The target is a NIPSNAP family protein from Micromonosporaceae. Its binding site spans helices and strands, mixing aromatic side chains with charged ones.

Target sequence: MITCVVHYVIDPAQIEAFERFAREWMRLVAKHGGVHHGYFLPAEGASDRAEALFSFESLAAYERYRTRFGNDPEFVAADQIREDSGCVLRYERTFMRPFLPST

The binder is a nanobody (VHH), which starts as: QVKLEESGGGLVQAGRSLRLSCAASEHTFINYDTGWFRQAPGKERESVAVINDFNLRTSYADSVKGRFTISRDNAKKTLYLQMNSLKPEDTAVYYCAAKRMGGKDWDSWGQGTQVTVSS

Modelled complex:
């Protein structure tokens, strides 16, 4: 299991567009074999930081999911929300090994 | 900055194919827009093909659409340019480039590889 953490810098004036983008992206990750753990949006502190976490069985599985971005019209449409609004100013993906509490 | 090294250039007859490779030594292309540029003698450097890192969307110069294909293998830390149906006007030095996420300027460049297409 590997977790992709996306560290966003967002435009706070475009938070509603970012939420629309995020909602579609969560659905698409699930459609393509990932487990999305949610988006975490500004509440207190910095107004322009967001985090998204999602997991795949392996980095190879993540790379197969990535191959769909140009070929799935739903990915293109979801990404258009981001492009049209300018809601994402910067991003960085970090791949982490999950170390979760015991069940 | 990413350390980049191109290979695969050479002399080739028109109508033939070449495949260029660009290796990143100690770095992956994750979080980088990546692309191929070219510069013919006496001309400005131009964009040939680019992969956007966020959405993996590819873009091509009009002069190469349908003939060239950009691809990227993150596991091998390698960017490729498949050049089919080569024409004499494709003759140039080809450069691999990388741009860190959201940046405006391409800030990592290879040394370039010569491609010469003979009639």
């Amino acid at each position: 299991m590997i977790t992709c953490v996306v560290h966003y810098v967002i435009d706070p004036a475009q938070i509603e567009a970012f939420e629309r983008f995020a909602r579609e992206w969560m659905r698409l990750v699930a459609k393509h074999g990932g487990v999305h753990h949610g988006y975490f949006l500004p509440a207190e502190g910095a107004s322009d930081r967001a985090e998204a976490l999602f997991s795949f069985e392996s980095l190879a599985a993540y790379e197969r999911y990535r191959t769909r971005f140009g070929n799935d019209p739903e990915f293109v449409a979801a990404d258009q929300i981001r492009e049209d609004s300018g809601c994402v100013l910067r991003y960085e993906r970090t791949f982490m090994r999950p170390f979760l509490p015991s069940t | 900055q990413v350390k980049l090294e191109e290979s695969g250039g050479g002399l080739v007859q028109a109508g033939r194919s070449l495949r260029l490779s660009c290796a990143a030594s100690e770095h992956t292309f994750i979080n980088y827009d990546t692309g191929w540029f070219r510069q013919a003698p006496g001309k400005e450097r131009e964009s040939v093909a680019v992969i956007n890192d966020f959405n993996l969307r590819t873009s091509y110069a009009d002069s190469v659409k349908g003939r060239f294909t950009i691809s990227r293998d993150n596991a091998k830390k390698t960017l490729y340019l498949q050049m089919n149906s080569l024409k004499p006007e494709d003759t140039a030095v080809y450069y691999c480039a990388a741009k860190r996420m959201g940046g405006k300027d391409w800030d990592s460049w290879g040394q370039g590889t010569q491609v010469t297409v003979s009639s």

All structures and binding effects described here are computed rather than measured, so however plausible, they remain predictions. Residues are numbered sequentially along each chain, not by an antibody scheme. Mutations are always in the binder, and each design is built on and compared with the running best, initially the starting nanobody.

## Design 1

The binder's Phe54, in CDR2, rests against the target's Tyr8, Phe21, Asp79, Arg82 and Tyr91. Is the nanobody a worse binder after F54W?

Prediction: No, it binds better, and this design becomes the running best. Trp54 adds packing against the target's Trp25 and Arg93 and a hydrogen bond to Asp79, although binder Asp53 loses its salt bridge to target Arg66. The larger ring probably fills this aromatic pocket more fully, while offering an NH that phenylalanine lacks.

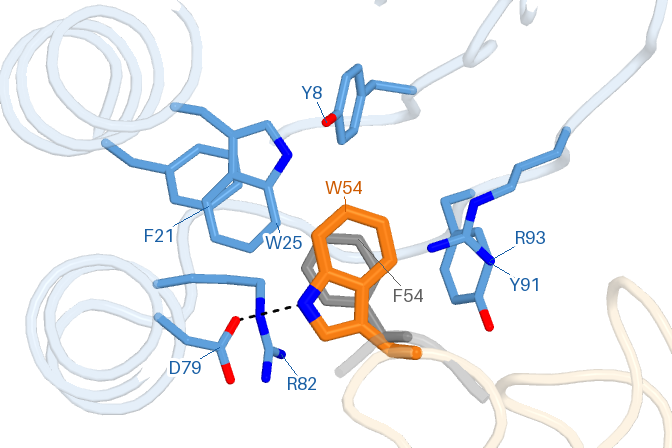
F54W among target Tyr8, Phe21, Trp25 and Asp79, with the old side chain gray, the new one orange and target residues blue. The close-ups each come from a single predicted structure, whose polar contacts are dashed; only those that persist from model to model count as bonds in the text.

## Design 2

In CDR1, binder Asn31 lies against target Glu92 and Arg93 and hydrogen-bonds to the Arg93 backbone. Is N31K a gain-of-affinity mutation?

Prediction: No, it greatly reduces affinity. No reliable bound arrangement emerges. A long lysine probably cannot reproduce the short amide's fit against the strand.

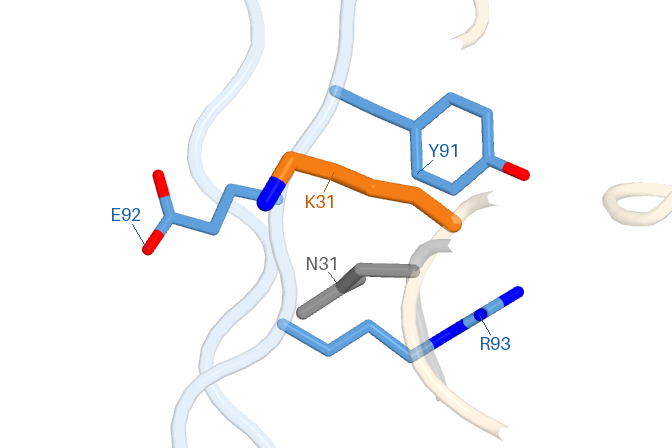
N31K beside target Tyr91, Glu92 and Arg93.

## Design 3

The binder's Asp53, in CDR2, forms a salt bridge with target Arg93, a hydrogen bond with Tyr91 and a backbone hydrogen bond with Arg66. What's the verdict on D53P?

Prediction: Unfavourable, with much weaker binding. The nanobody cannot be placed with confidence. Proline removes the carboxylate and constrains the backbone, and either could be responsible.

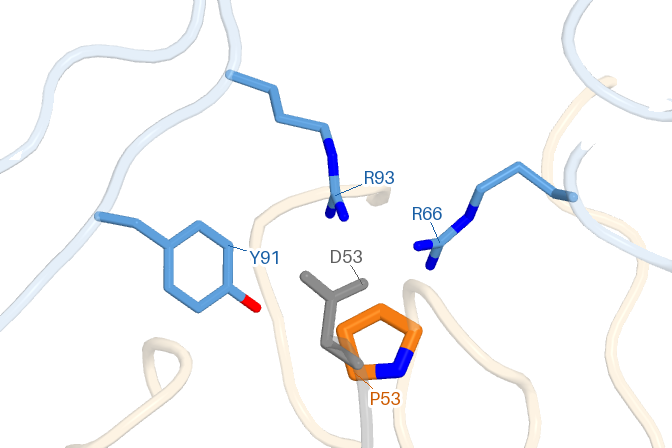
D53P laid onto the earlier design's pose, with target Arg66, Tyr91 and Arg93.

## Design 4

Binder Asp53 pairs with target Arg93, binder Leu56 in CDR2 leans on target Arg66, and binder Arg100 in CDR3 pairs with target Glu92. Say we introduce D53G+L56I+R100Y. Gain, loss, or no real change in binding?

Prediction: A large loss. The modelled complex is too uncertain to interpret. Removing both salt bridges is a plausible cause, though no single mutation can be blamed.

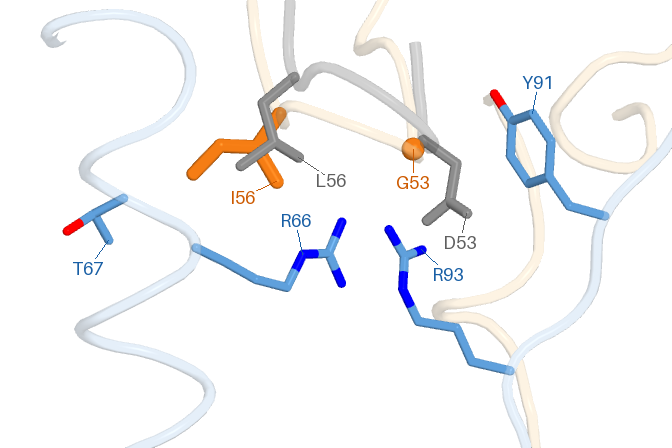
D53G+L56I near target Arg66, Thr67, Tyr91 and Arg93.

## Design 5

In CDR2, Asp53 and Arg57 form salt bridges with target Arg93 and Glu83 respectively, while CDR3's Met101 contacts target Tyr91. Does D53F+R57N+M101V leave the target bound more firmly than the running best does?

Prediction: No, far less firmly. No convincing pose is found. As in the previous two designs, Asp53 is gone, making it a suspect.

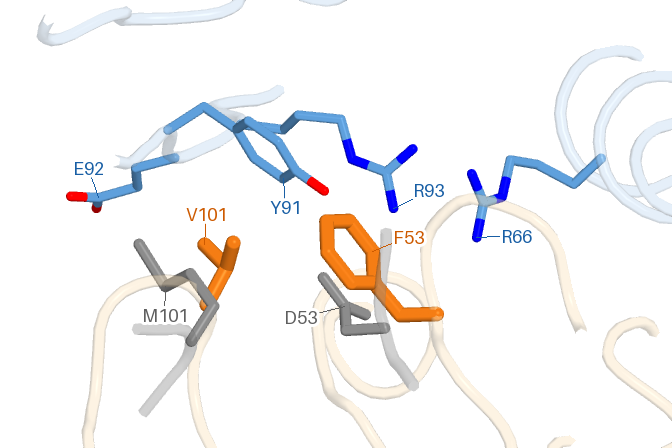
D53F+M101V with target Arg66, Tyr91, Glu92 and Arg93.

## Design 6

CDR1's Ile30 touches target Arg93 and Phe95, CDR2's Asn52 has no consistent partner, and CDR3's Met101 touches target Tyr91. Is the nanobody a worse binder after I30L+N52R+M101V?

Prediction: No, it binds better, and all three mutations carry forward. Leu30 and Val101 keep the same partners, and Arg52 still has none. Binder Asp53 regains its salt bridge to target Arg66, and both it and binder Trp54 gain backbone hydrogen bonds to target Arg93. CDR2 may be better seated, but which mutation helps is unresolved.

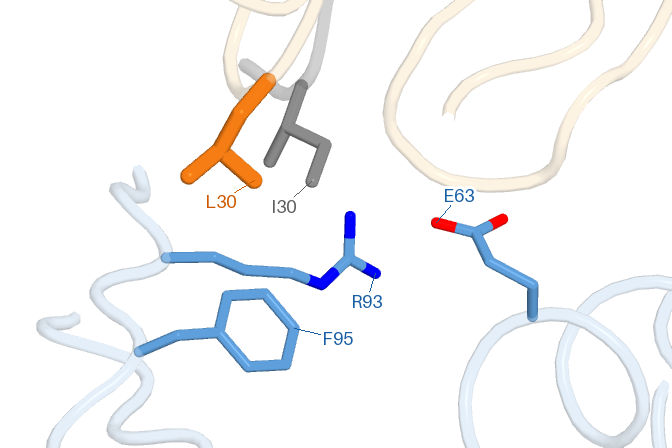
I30L beside target Glu63, Arg93 and Phe95.

## Design 7

CDR2's Asn55 hydrogen-bonds to target Asp79, while CDR3's Arg100 and Val101 meet target Glu92 and Tyr91 respectively. Is N55D+R100G+V101K a gain-of-affinity combination?

Prediction: No, it reduces affinity. Binder Lys101 takes over the salt bridge to target Glu92, and binder Arg52 pairs with target Asp79 and Glu83 while nearing positively charged Arg82. Binder Asp55 touches target Phe69 but sits close to negatively charged Asp79. Repulsion between like charges may outweigh the new pairings.

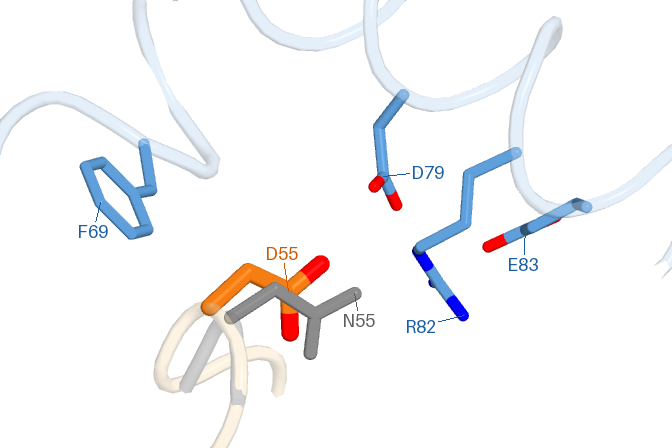
N55D with target Phe69, Asp79, Arg82 and Glu83.

## Design 8

The binder's Lys104, in CDR3, makes no lasting contact with the target. What's the verdict on K104R?

Prediction: Neutral. Binding is about the same, and the mutation is not kept. Arginine also stays off the target, so this swap of positive residues probably has little to act on.

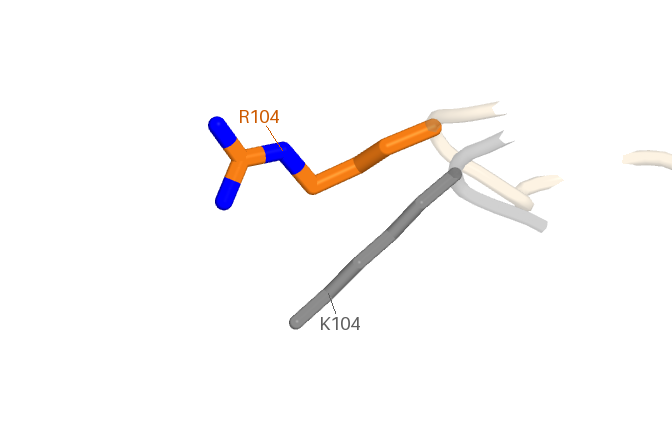
K104R, with no target residue close enough to draw.

## Design 9

Binder Leu56 lies against target Arg66, binder Arg57 pairs with target Glu83, and CDR3's Gly102 has no regular partner. Say we engineer L56N+R57K+G102S into the binder. Gain, loss, or no real change?

Prediction: Gain, making this the running best. Asn56 hydrogen-bonds to target Arg66, which loses its salt bridge with binder Asp53. Lys57 and Ser102 only graze the target's Glu83 and Arg90 respectively. An amide may suit the arginine's polar end better than leucine does, though the three mutations are not tested separately.

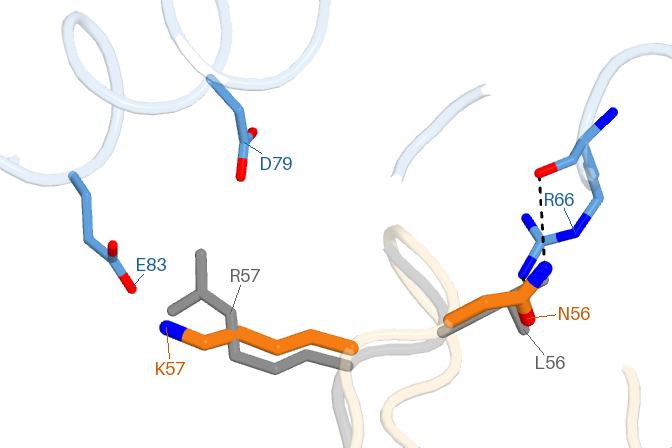
L56N+R57K near target Arg66, Asp79 and Glu83.

## Design 10

Binder Leu30 now touches target Phe95, binder Arg52 has no stable contact, and binder Asp53 bonds with target Arg66, Tyr91 and Arg93. I'm curious: does L30V+R52H+D53F hold the target more firmly?

Prediction: No, much less firmly. The binding geometry becomes uncertain. Phenylalanine cannot supply aspartate's charge or side-chain hydrogen bonds, a likely cause, though the other mutations may contribute.

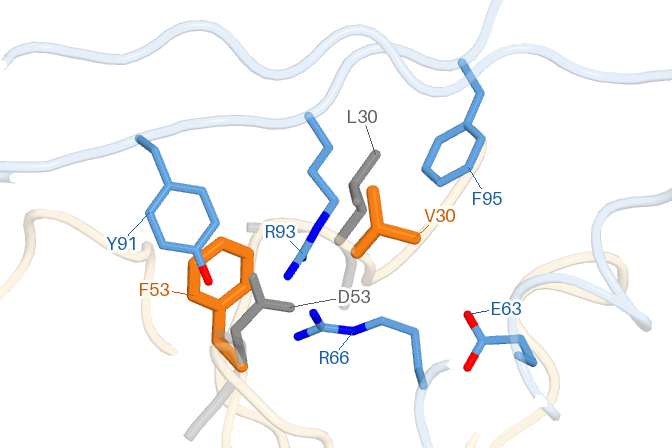
L30V+D53F with target Arg66, Tyr91, Arg93 and Phe95.

## Design 11

The binder's Asp53, Asn55 and Val101 engage the target's Arg93, Asp79 and Tyr91 respectively. Does the nanobody bind worse after D53G+N55M+V101I than the running best does?

Prediction: Yes, far worse. There is no dependable pose to inspect. Stripping two polar side chains from CDR2 probably undoes its hydrogen-bond network.

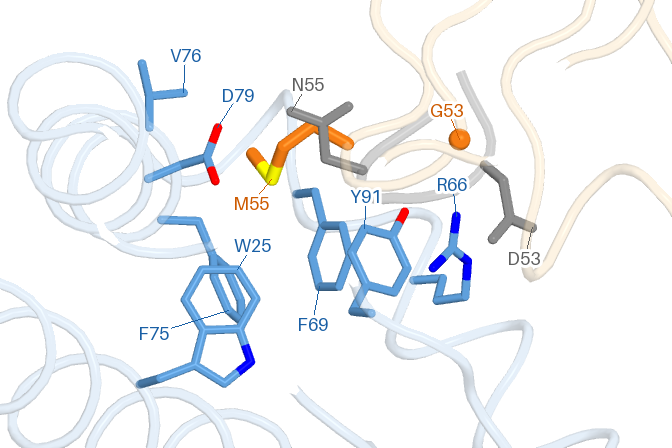
D53G+N55M among target Arg66, Phe69, Asp79 and Tyr91.

## Design 12

Binder Asn31 still lies along target Glu92 and Arg93, bonding to the latter's backbone. Is N31K a gain-of-affinity mutation in the current running best?

Prediction: No, it reduces affinity. This time a pose emerges, with Lys31 making no sustained contact. Binder Leu30 picks up a backbone hydrogen bond to target Arg93, but binder Trp54 loses its contacts with that residue. Asparagine seems to help position both loops against the strand.

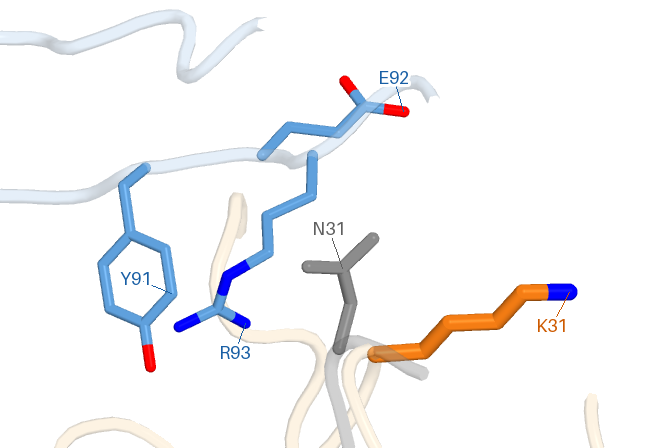
N31K next to target Tyr91, Glu92 and Arg93.

## Design 13

Binder Asn55 offers a neutral hydrogen bond to target Asp79. What's the verdict on N55K?

Prediction: Strongly unfavourable, with much weaker binding. Lys55 forms a salt bridge with target Asp79 and touches Phe69, but binder Trp54 loses its packing against target Tyr8 and Trp25 and its backbone bond to Arg93. Accommodating the longer side chain appears to unseat the tryptophan, costing more than the charge pair returns.

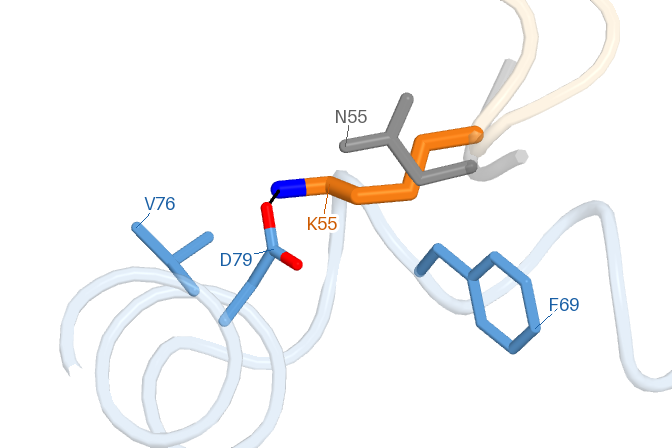
N55K beside target Phe69, Val76 and Asp79.

## Design 14

Binder Leu30 rests on the ring of target Phe95. Say we make L30V alone. Gain, loss, or no real change in binding?

Prediction: Loss. Val30 still touches Phe95, so the contacts do not explain the result. The shorter side chain may simply pack less snugly.

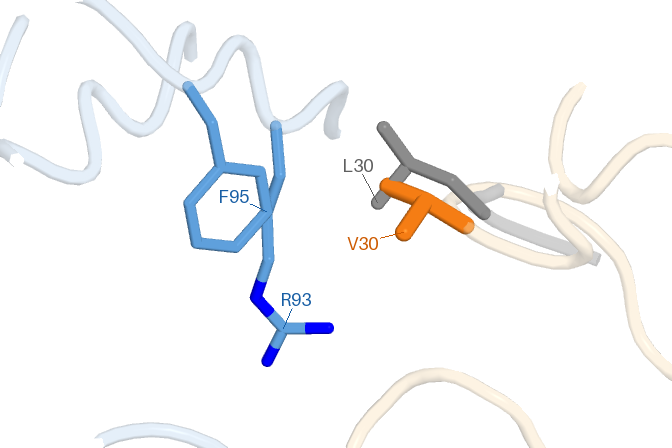
L30V with target Arg93 and Phe95.

## Design 15

Binder Leu30 meets target Phe95, binder Trp54 occupies the aromatic pocket, and binder Asn56 bonds to target Arg66. Would restoring their starting residues, through L30I+W54F+N56L, leave the target bound more firmly?

Prediction: No, less firmly. Ile30 keeps its partner, but Phe54 lacks tryptophan's packing against target Trp25 and Arg93 and its bond to Asp79. Binder Leu56 trades a hydrogen bond for packing. This fits the preference for tryptophan in design 1, without isolating it again.

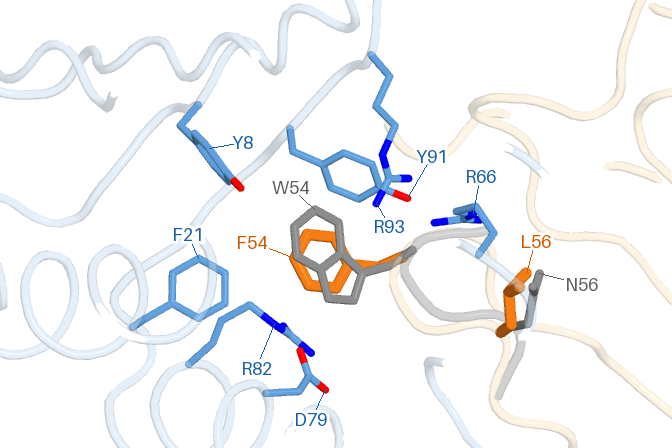
W54F+N56L among target Tyr8, Phe21, Arg66 and Asp79.

## Design 16

Binder Leu30 contacts target Phe95, binder Arg52 lacks a regular partner, and binder Arg100 pairs with target Glu92. Is the nanobody a worse binder after L30V+R52F+R100M?

Prediction: Yes, it binds worse. Val30 keeps its contact, Phe52 just brushes target Arg66, and Met100 disengages. Binder Trp54 also loses touch with target Trp25. L30V is unfavourable alone, so the cost of the lost salt bridge is unclear.

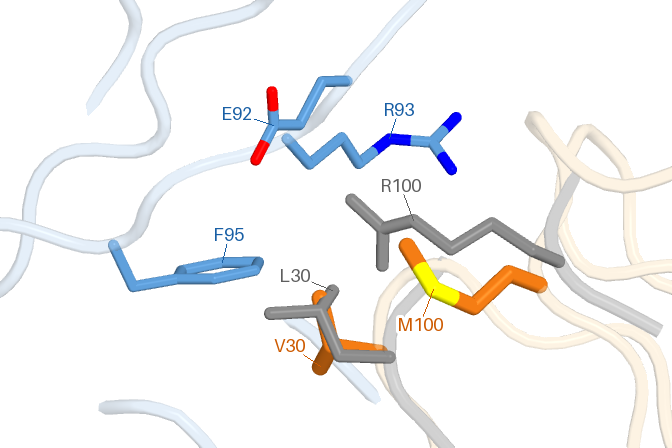
L30V+R100M near target Glu92, Arg93 and Phe95.

## Design 17

Binder Leu30 makes a hydrophobic contact with target Phe95. Is L30F a gain-of-affinity mutation?

Prediction: No, affinity is essentially unchanged, and leucine stays. Phe30 reaches the target's Leu59 and Glu63 as well as Phe95. There seems to be room for a ring, but the added contacts bring no clear benefit.

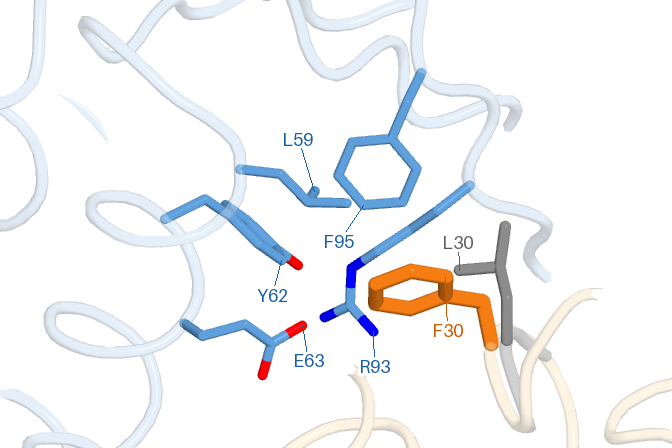
L30F among target Leu59, Tyr62, Glu63 and Phe95.

## Design 18

Binder Asp53 pairs with target Arg93, binder Trp54 fills the pocket, and binder Asn55 bonds to target Asp79. What's the verdict on D53Q+W54Q+N55G?

Prediction: Unfavourable, with far weaker binding. No trustworthy complex results. Losing the charge, the ring and the short amide together probably dismantles the core of the interface.

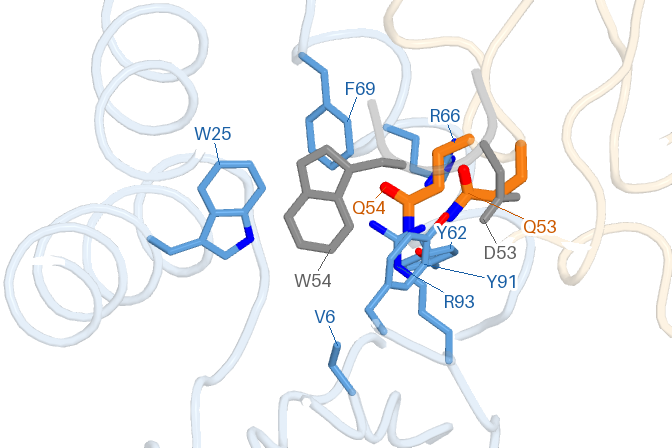
D53Q+W54Q laid onto the earlier design's pose, with target Trp25, Arg66, Tyr91 and Arg93.

## Design 19

In the binder, Arg52 has no persistent contact, while Asn55 and Asn56 hydrogen-bond to target Asp79 and Arg66 respectively. Say we introduce R52V+N55G+N56Y. Gain, loss, or no real change?

Prediction: Loss. Val52 stays unengaged, and Gly55 only skims target Arg66 and Phe69. Binder Tyr56 lies against target Arg66 and bonds to Glu63, and binder Lys57 pairs with target Asp79. However, binder Trp54 loses contact with target Tyr8 and Arg93, suggesting that a shifted tryptophan again outweighs new bonds nearby.

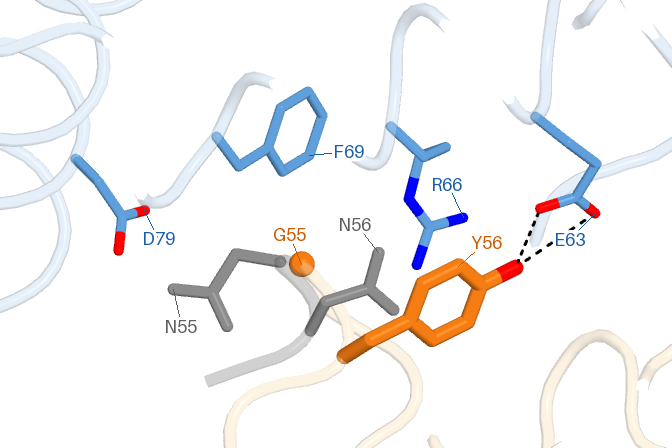
N55G+N56Y with target Glu63, Arg66, Phe69 and Asp79.

## What does this target want from a binder?

The overall best is design 9, carrying I30L+N52R+F54W+L56N+R57K+M101V+G102S. It is predicted to bind far better than the starting nanobody, with a confidently modelled interface.

Final sequence: QVKLEESGGGLVQAGRSLRLSCAASEHTFLNYDTGWFRQAPGKERESVAVIRDWNNKTSYADSVKGRFTISRDNAKKTLYLQMNSLKPEDTAVYYCAAKRVSGKDWDSWGQGTQVTVSS

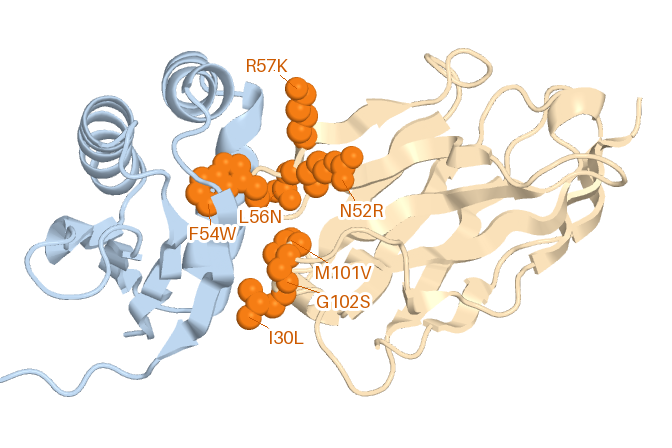
The whole final complex, with the target pale blue, the binder pale orange and side chains that differ from the start as orange spheres.

The predictions favour an interface centred on binder positions 53 to 55 in CDR2. Tryptophan at 54 is the only improvement shown in isolation, filling the pocket lined by target Tyr8, Phe21, Trp25 and Tyr91 while bonding to Asp79. Short polar residues flank it: aspartate at 53 for target Arg93 and Tyr91, and neutral asparagine at 55 for target Asp79.

In CDR1, they favour asparagine at 31 against the target's strand, and leucine or phenylalanine at 30 against target Phe95. Support is less direct for binder Asn56, Arg100 and Val101, which meet target Arg66, Glu92 and Tyr91 respectively, because those positions change only in combinations.

The predictions argue against lysine at binder position 31 or 55, valine at 30, and replacing Asp53, since every design lacking it fares far worse. Above all, they favour keeping CDR2 well seated over adding salt bridges around it.